# Shaping a helical minibinder against a DUF222 protein

The starting design is a 63-residue minibinder that rests its second helix against a DUF222 domain-containing protein from Paracoccus. The target sequence may represent just one domain of that protein.

Target: MSVHDEAILRMLAQMDARQARIEAMLAQVIGGGKASVEHDLVQQVADLTAGEWFAARELWATIGEMRTAAEATGEPVPDIAQAFDDLGLASTKSLGRWLAVQDPAVVQRTEKTRDGLLWRVVTLAG

Starting binder: MTAREKLARLKEEERQAEEEFLREFYAAGGLGSPEGKRIYFRYFIKKARLQRRIAKYERLIAA

The predicted pose of the binder on its target:
Amino acid sequence: MSVHDEAILRMLAQMDARQARIEAMLAQVIGGGKASVEHDLVQQVADLTAGEWFAARELWATIGEMRTAAEATGEPVPDIAQAFDDLGLASTKSLGRWLAVQDPAVVQRTEKTRDGLLWRVVTLAG
Amino acid sequence: MTAREKLARLKEEERQAEEEFLREFYAAGGLGSPEGKRIYFRYFIKKARLQRRIAKYERLIAA
Repeated sequence: MSVHDEAILRMLAQMDARQARIEAMLAQVIGGGKASVEHDLVQQVADLTAGEWFAARELWATIGEMRTAAEATGEPVPDIAQAFDDLGLASTKSLGRWLAVQDPAVVQRTEKTRDGLLWRVVTLAG
Repeated sequence: MTAREKLARLKEEERQAEEEFLREFYAAGGLGSPEGKRIYFRYFIKKARLQRRIAKYERLIAA
């Protein structure tokens, strides 16, 4: 085995270790970014709904219509729709579960109504 | 109020809601503004709930 072979293997090991550290740092940033995205999404929903009571399907459908409208006019995807994607909220069901795990003082719910289970988002900063 | 009368009233509410929405939405700057987004959300929910009630009475009349 040549001296060059040993140097190459050592360099690759160093690159691999550096890559692992970078991946670990990115995982922390992404994890912290998810918490910030979650906080921002709660605020964005509060801003959009403006204290109105809504069913999860109604919010889901509204976001879908906003995406469609943006595509039709060549506008960027709305921030709230991007936040849904970032958090993996891909259905009415997953959105409902996400609403249910939020702080009940911020994301309030009713008993079942004619329009289903209703939600209201109220921020404490407000 | 009969089912036919209720249906007619709901259809008129839908027409009026759309007319008001179009006026307010474009005046607010459409989806490009936060107010436009709020107006859109309120209208979309109102429209969906009206359309569900309209469908209910259309079924009752057809039965």

At one end of the binding helix, K37 meets target M66, and R38 lies against target L48 and A50. In the middle, binder Y40, F41, F44 and I45 cover a surface that includes target F54, T62 and E65, while R42 pairs with target E52. Farther along, binder R49, R52 and R53 face a charged region containing target R57, E58, R114 and D115.

Every structure and outcome described here is calculated, and none comes from experiment. Each variant is made from the current lead, the best design so far, and compared with it.

## The inner face of the binding helix

The first variant combines R38I and R42T, and it is predicted to bind worse. The binder's R38 had rested against target L48 and A50, and R42 had formed a salt bridge with target E52. With two shorter, uncharged side chains there, the calculation finds no reliable placement for the binder. The loss cannot be assigned to either replacement alone.

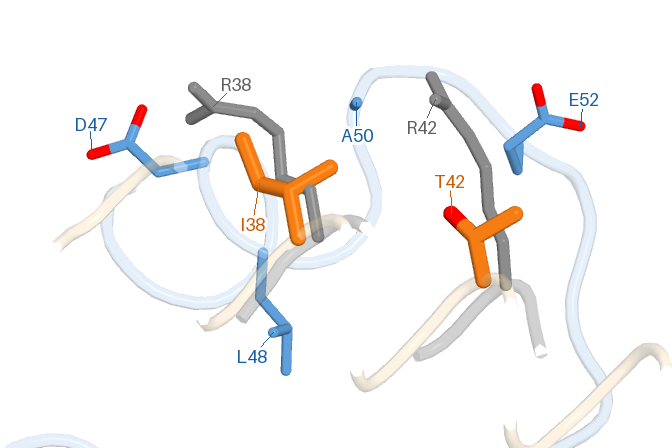
R38I and R42T near target D47, L48, A50 and E52, with old side chains in gray, new ones in orange and target residues in blue. Only one of the repeated predictions is pictured each time, with dashes for its possible hydrogen bonds; the text counts only contacts that most of the models share.

With R49Q, predicted affinity decreases. The binder's arginine forms salt bridges with target E58 and D115, linking a helix and a loop of the target. Glutamine can form hydrogen bonds but is shorter and neutral, and the bound arrangement becomes uncertain. A positive charge between these acids probably helps to anchor the binder.

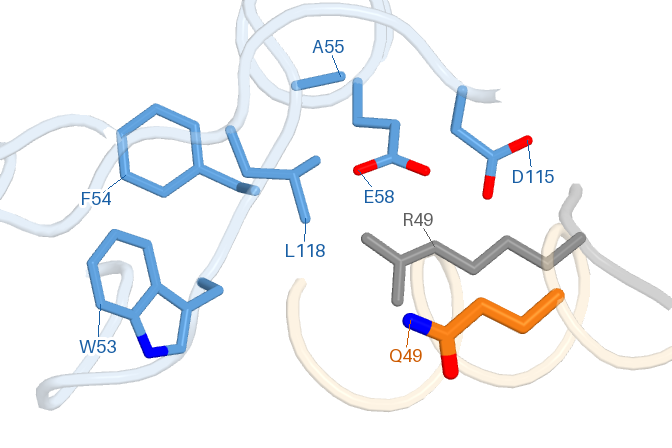
R49Q with target W53, F54, E58 and D115.

The replacement I45E is disfavored by the calculation. Binder I45 lies against target F54 and E58, whereas the variant has no convincing docked structure. Glutamate would remove a hydrophobic partner from the phenyl ring and bring one negative charge close to another, and either could account for the result.

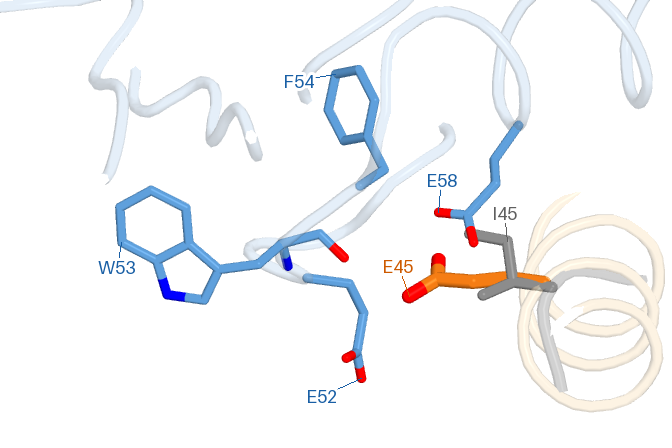
I45E laid onto the earlier design's pose, with target E52, W53, F54 and E58.

R42K is predicted to be harmless. The salt bridge to target E52 gives way to a glancing contact, while binder R49 gains a hydrogen bond to the backbone of target W53. The bridge at position 42 therefore seems dispensable, at least when a positive side chain remains. With no clear gain, the starting design stays the current lead.

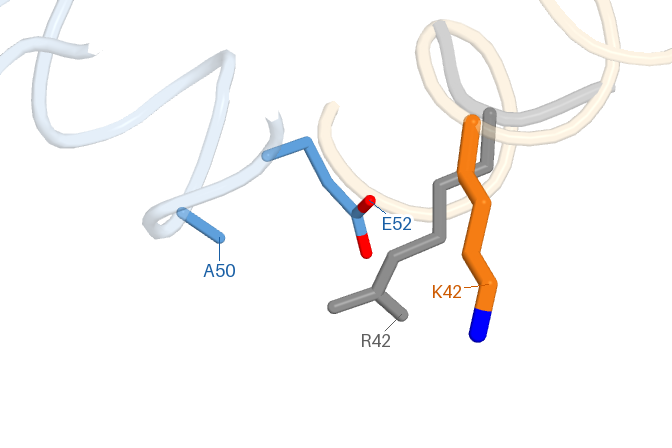
R42K beside target A50 and E52.

For Y40E, the calculation predicts worse binding. The binder's tyrosine covers target T62 and E65, and without it the complex cannot be modelled with assurance. Glutamate offers no broad ring to lie on this helix, and its charge is likely to be repelled by target E65.

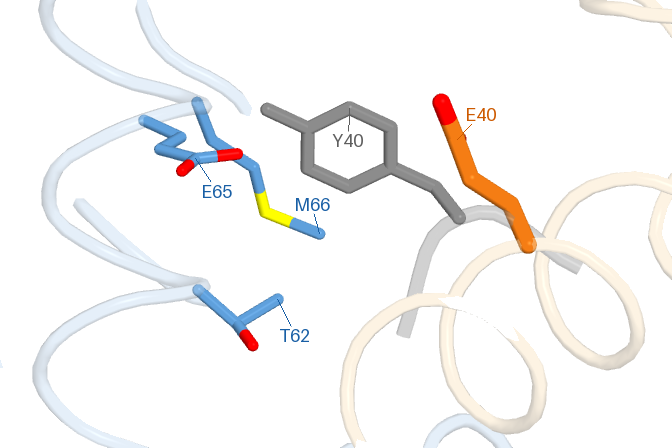
Y40E with target T62, E65 and M66.

Predicted affinity also decreases with F44V. Binder F44 spans target A61, T62 and E65, but the valine variant settles into no dependable position. Valine is still hydrophobic, so the likelier shortcoming is its size: it may not reach far enough to cover the target helix.

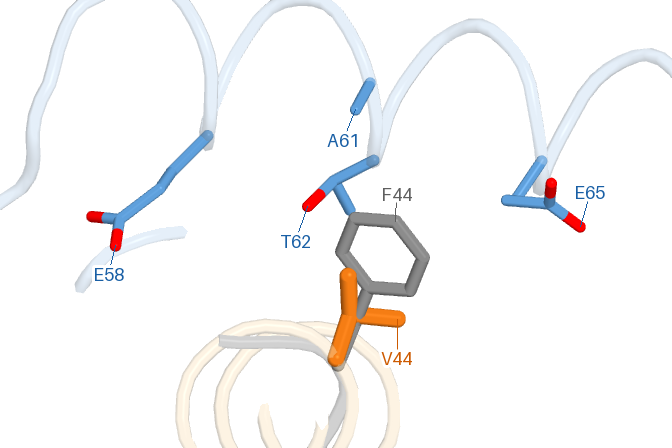
F44V laid onto the earlier design's pose, with target E58, A61, T62 and E65.

## The loop and the aromatic center

Together, L31I and R53Y are predicted to be harmful. In the current lead, L31 sits in the loop before the binding helix and only grazes target M66 and A69, while binder R53 lies near the like-charged target R114. The variant's docking is uncertain. Neither old contact looks valuable enough to explain this, and the two replacements cannot be separated here.

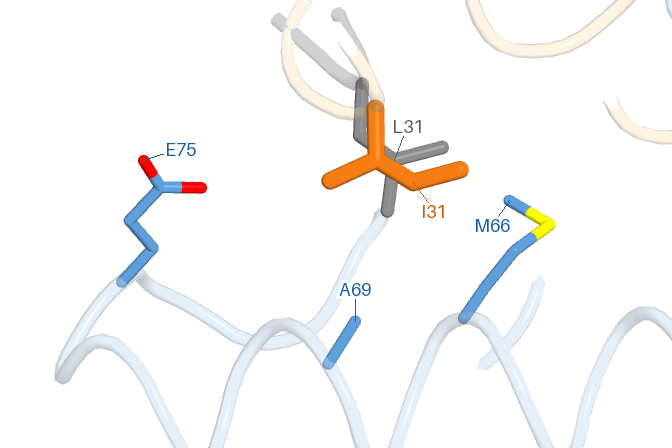
L31I with target M66, A69 and E75.

L31Y leaves predicted affinity about the same. The larger ring makes fuller contact with target M66 and A69, and binder R49 gains a hydrogen bond to the backbone of target W53, but binder R38 loses touch with target A50. The loop evidently has room for an aromatic side chain, though added contact need not mean a better design. Leucine stays.

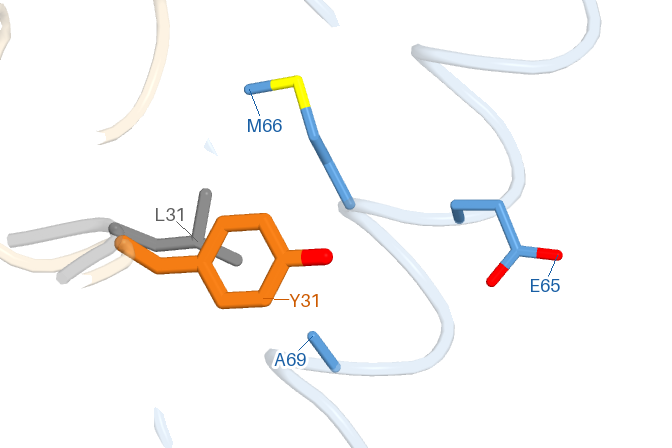
L31Y with target E65, M66 and A69.

A variant carrying F41N and R42M is disfavored by the calculation. Binder F41 sits among target L48, T49, F54, L59 and T62, the most pocket-like part of the site, and R42 pairs with target E52. No trustworthy complex emerges once both are replaced. A small, polar asparagine would fill that pocket poorly, which makes it the natural suspect, but methionine also removes a charge and may share the blame.

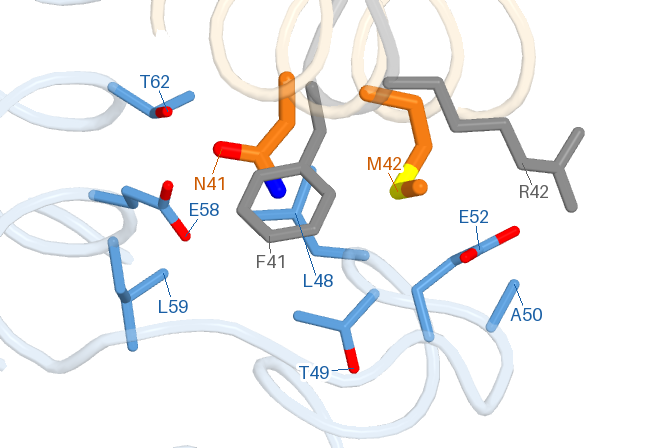
F41N and R42M laid onto the earlier design's pose, with target L48, T49, E52, L59 and T62.

Y40F is predicted to bind far better. The binder's ring keeps its contacts with target T62 and E65 and now also meets M66, although binder R38 loses target A50. The only chemical difference is the missing hydroxyl, a group that is costly to shield from water unless it finds a hydrogen-bonding partner. A wholly nonpolar ring probably settles more easily beside the methionine. Together with Y40E, this suggests that position 40 suits nonpolar bulk. The Y40F variant becomes the current lead.

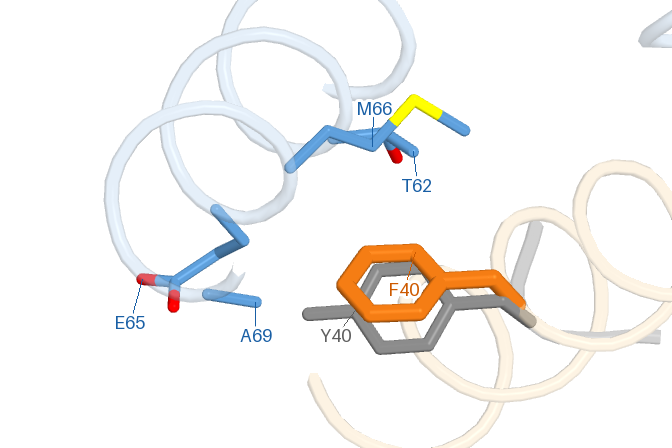
Y40F with target T62, E65, M66 and A69.

## The two ends of the site

R52E makes little difference to predicted binding. In the current lead, binder R52 forms salt bridges with target E58 and D115 but also lies close to the positive target R57. The glutamate makes no lasting contact with the target. Attraction and repulsion may have roughly cancelled, so removing both costs little. The arginine is retained.

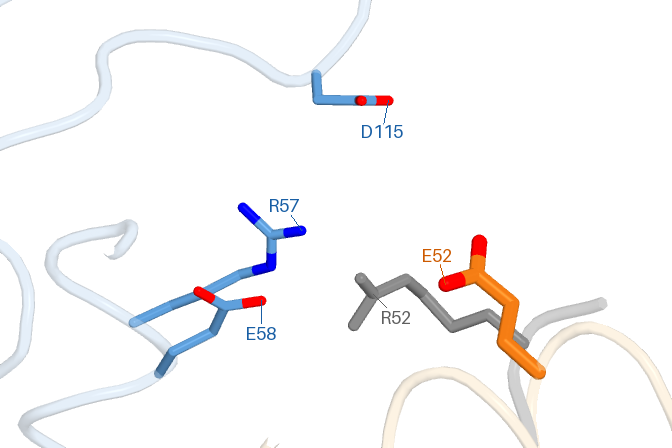
R52E with target R57, E58 and D115.

On its own, L31I is predicted to bind worse. The binder's leucine now touches target M66, and isoleucine touches both M66 and A69, so the contacts do not explain the decline. Isoleucine branches next to the backbone, unlike leucine and the tolerated tyrosine, and may suit the loop's conformation less well. It could also have contributed to the earlier result with R53Y.

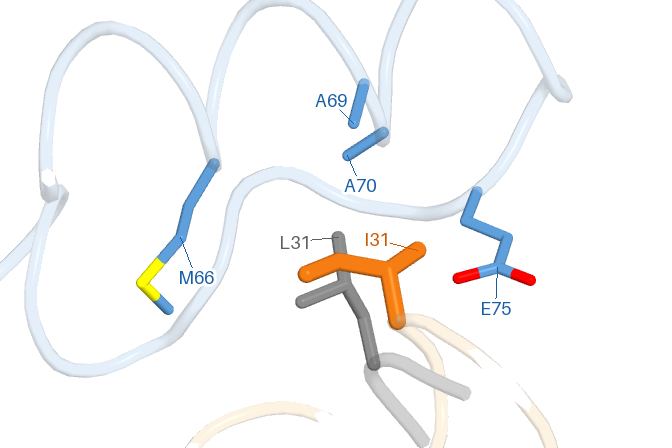
L31I with target M66, A69, A70 and E75.

## Along the target helix

When K37Q and F44I are made together, predicted affinity increases. Binder Q37 keeps the lysine's contact with target M66 and adds P78. In the current lead, binder F44 reaches only target E65, whereas isoleucine lies against A61, T62 and E65. Neighboring binder I45 also regains contact with target F54.

Isoleucine is one carbon larger than the disfavored valine and may supply the missing reach while fitting more snugly than a ring. However, the valine was tried in a different background, and neither new replacement is tested alone, so the credit belongs to the pair. Both pass into the current lead.

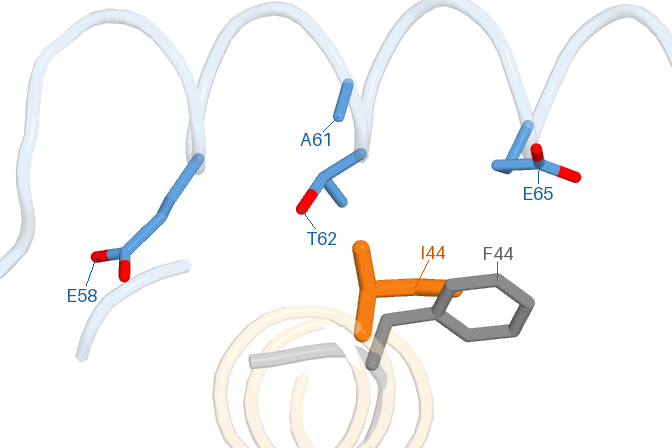
F44I with target E58, A61, T62 and E65.

A48L is favored by the calculation. The binder's alanine has no consistent contact with the target, but leucine extends to target E58. Although glutamate ends in a charge, its methylene groups offer a surface for nonpolar contact. Position 48 lies one helical turn beyond 44 and 45, so leucine plausibly lengthens their hydrophobic stripe. This replacement joins the current lead.

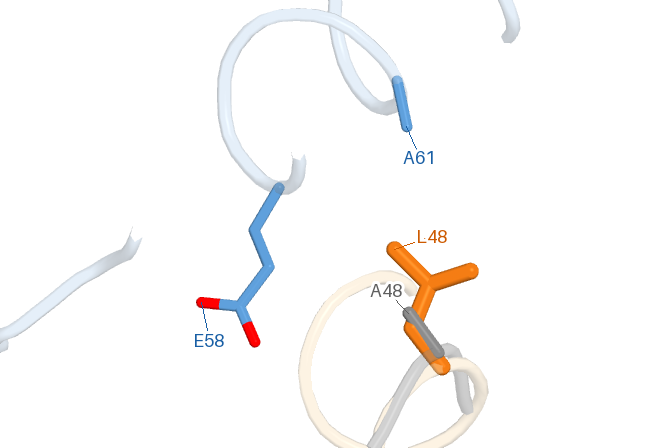
A48L with target E58 and A61.

I45H is predicted to be harmful. The binder's histidine forms hydrogen bonds with target E52, E58 and the backbone of W53, and it still lies against E58. However, the contact with target F54 disappears, binder R49 no longer nestles against target D115, and binder R53 moves away from target R114. Hydrogen bonds at an interface replace bonds to water, so their net value can be small. As with I45E, a polar group seems a poor substitute for hydrophobic contact with F54.

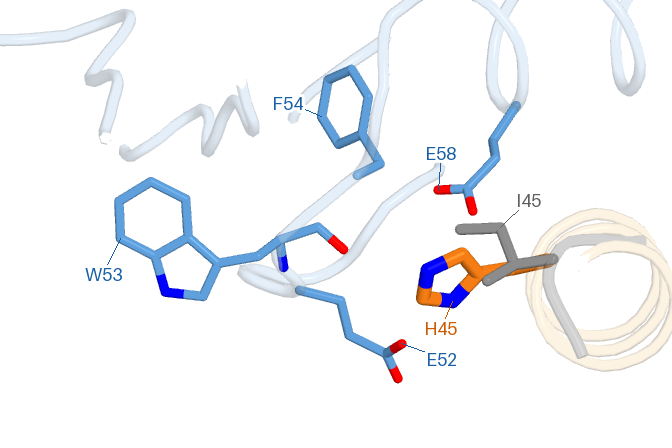
I45H with target E52, W53, F54 and E58.

## The charged rim

With R53K, predicted affinity is essentially unchanged. The binder's arginine sits near target R114, while the lysine has no persistent target contact. Relieving this apparent repulsion brings no clear benefit, perhaps because water screens charges at the edge of the site. The current lead keeps R53.

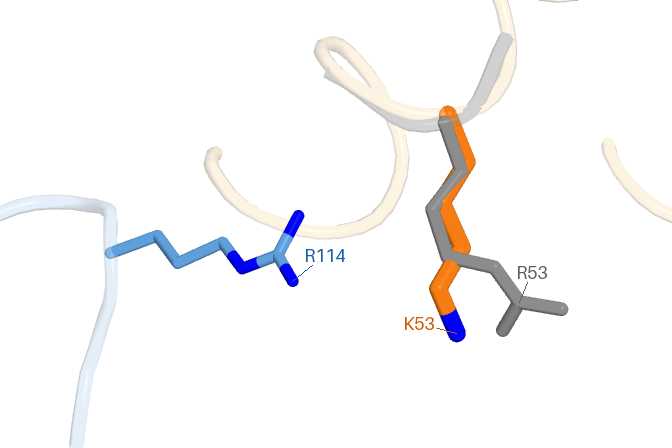
R53K near target R114.

The calculation is similarly indifferent to R38K. Lysine rests against target L48 just as arginine does, although binder L31 loses a contact with target P78. Both side chains have a long hydrocarbon stem, which probably matters more here than the form of the charged tip. R38 remains in place.

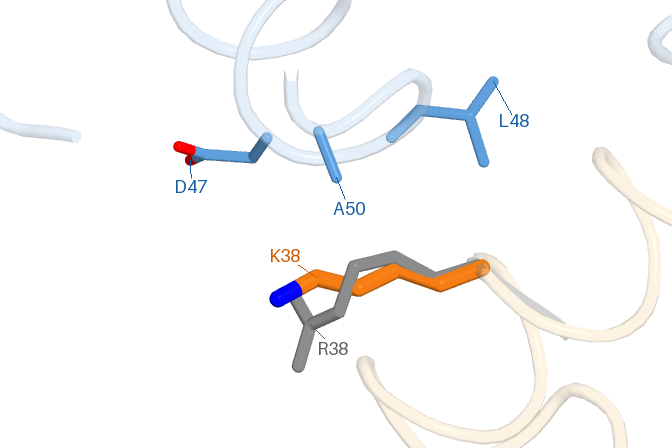
R38K with target D47, L48 and A50.

R53D is predicted to be neither helpful nor harmful. Reversing the binder's charge turns the like-charge encounter with target R114 into a salt bridge, but binder R52 now comes close to R114 instead. The new repulsion may offset the attraction, or charges here may simply count for little, as R53K suggests. The replacement is not carried forward.

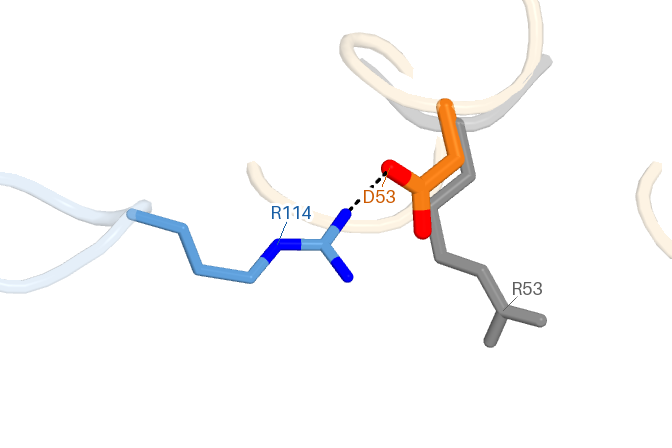
R53D near target R114.

## What the target wants from a binder

The best design carries K37Q, Y40F, F44I and A48L. It is predicted to bind far better than the starting design, and its interface is modelled with confidence.

Final binder: MTAREKLARLKEEERQAEEEFLREFYAAGGLGSPEGQRIFFRYIIKKLRLQRRIAKYERLIAA

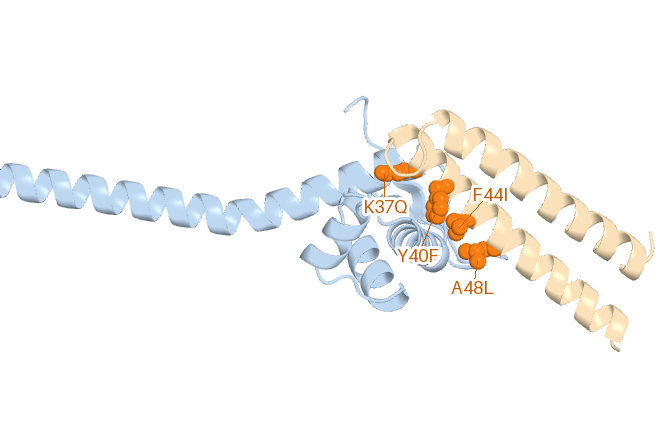
The whole final complex, with the target in pale blue, the binder in pale orange and side chains that differ from the start as orange spheres.

The predictions favor a continuous nonpolar face at binder positions 40, 41, 44, 45 and 48. Phenylalanine at 40, against target T62, E65 and M66, gives the largest predicted gain. F41 fills the hollow by target L48, T49 and F54, although it was only replaced as part of a pair. Isoleucine suits 44 when accompanied by Q37, isoleucine at 45 covers target F54, and leucine at 48 extends the face over target E58.

Beside this face, the calculations favor keeping binder R49 between target E58 and D115. The other arginines are more forgiving: positions 38, 42 and 53 accept lysine, and 52 and 53 each tolerate a reversed charge. In the loop, position 31 accepts leucine or tyrosine.

The replacements that the predictions argue against are glutamate at binder position 40, glutamate or histidine at 45, a side chain as small as valine at 44, glutamine at 49 and isoleucine at 31. On this target, predicted affinity responds more to well-fitted nonpolar side chains in the center than to added hydrogen bonds or salt bridges at the rim.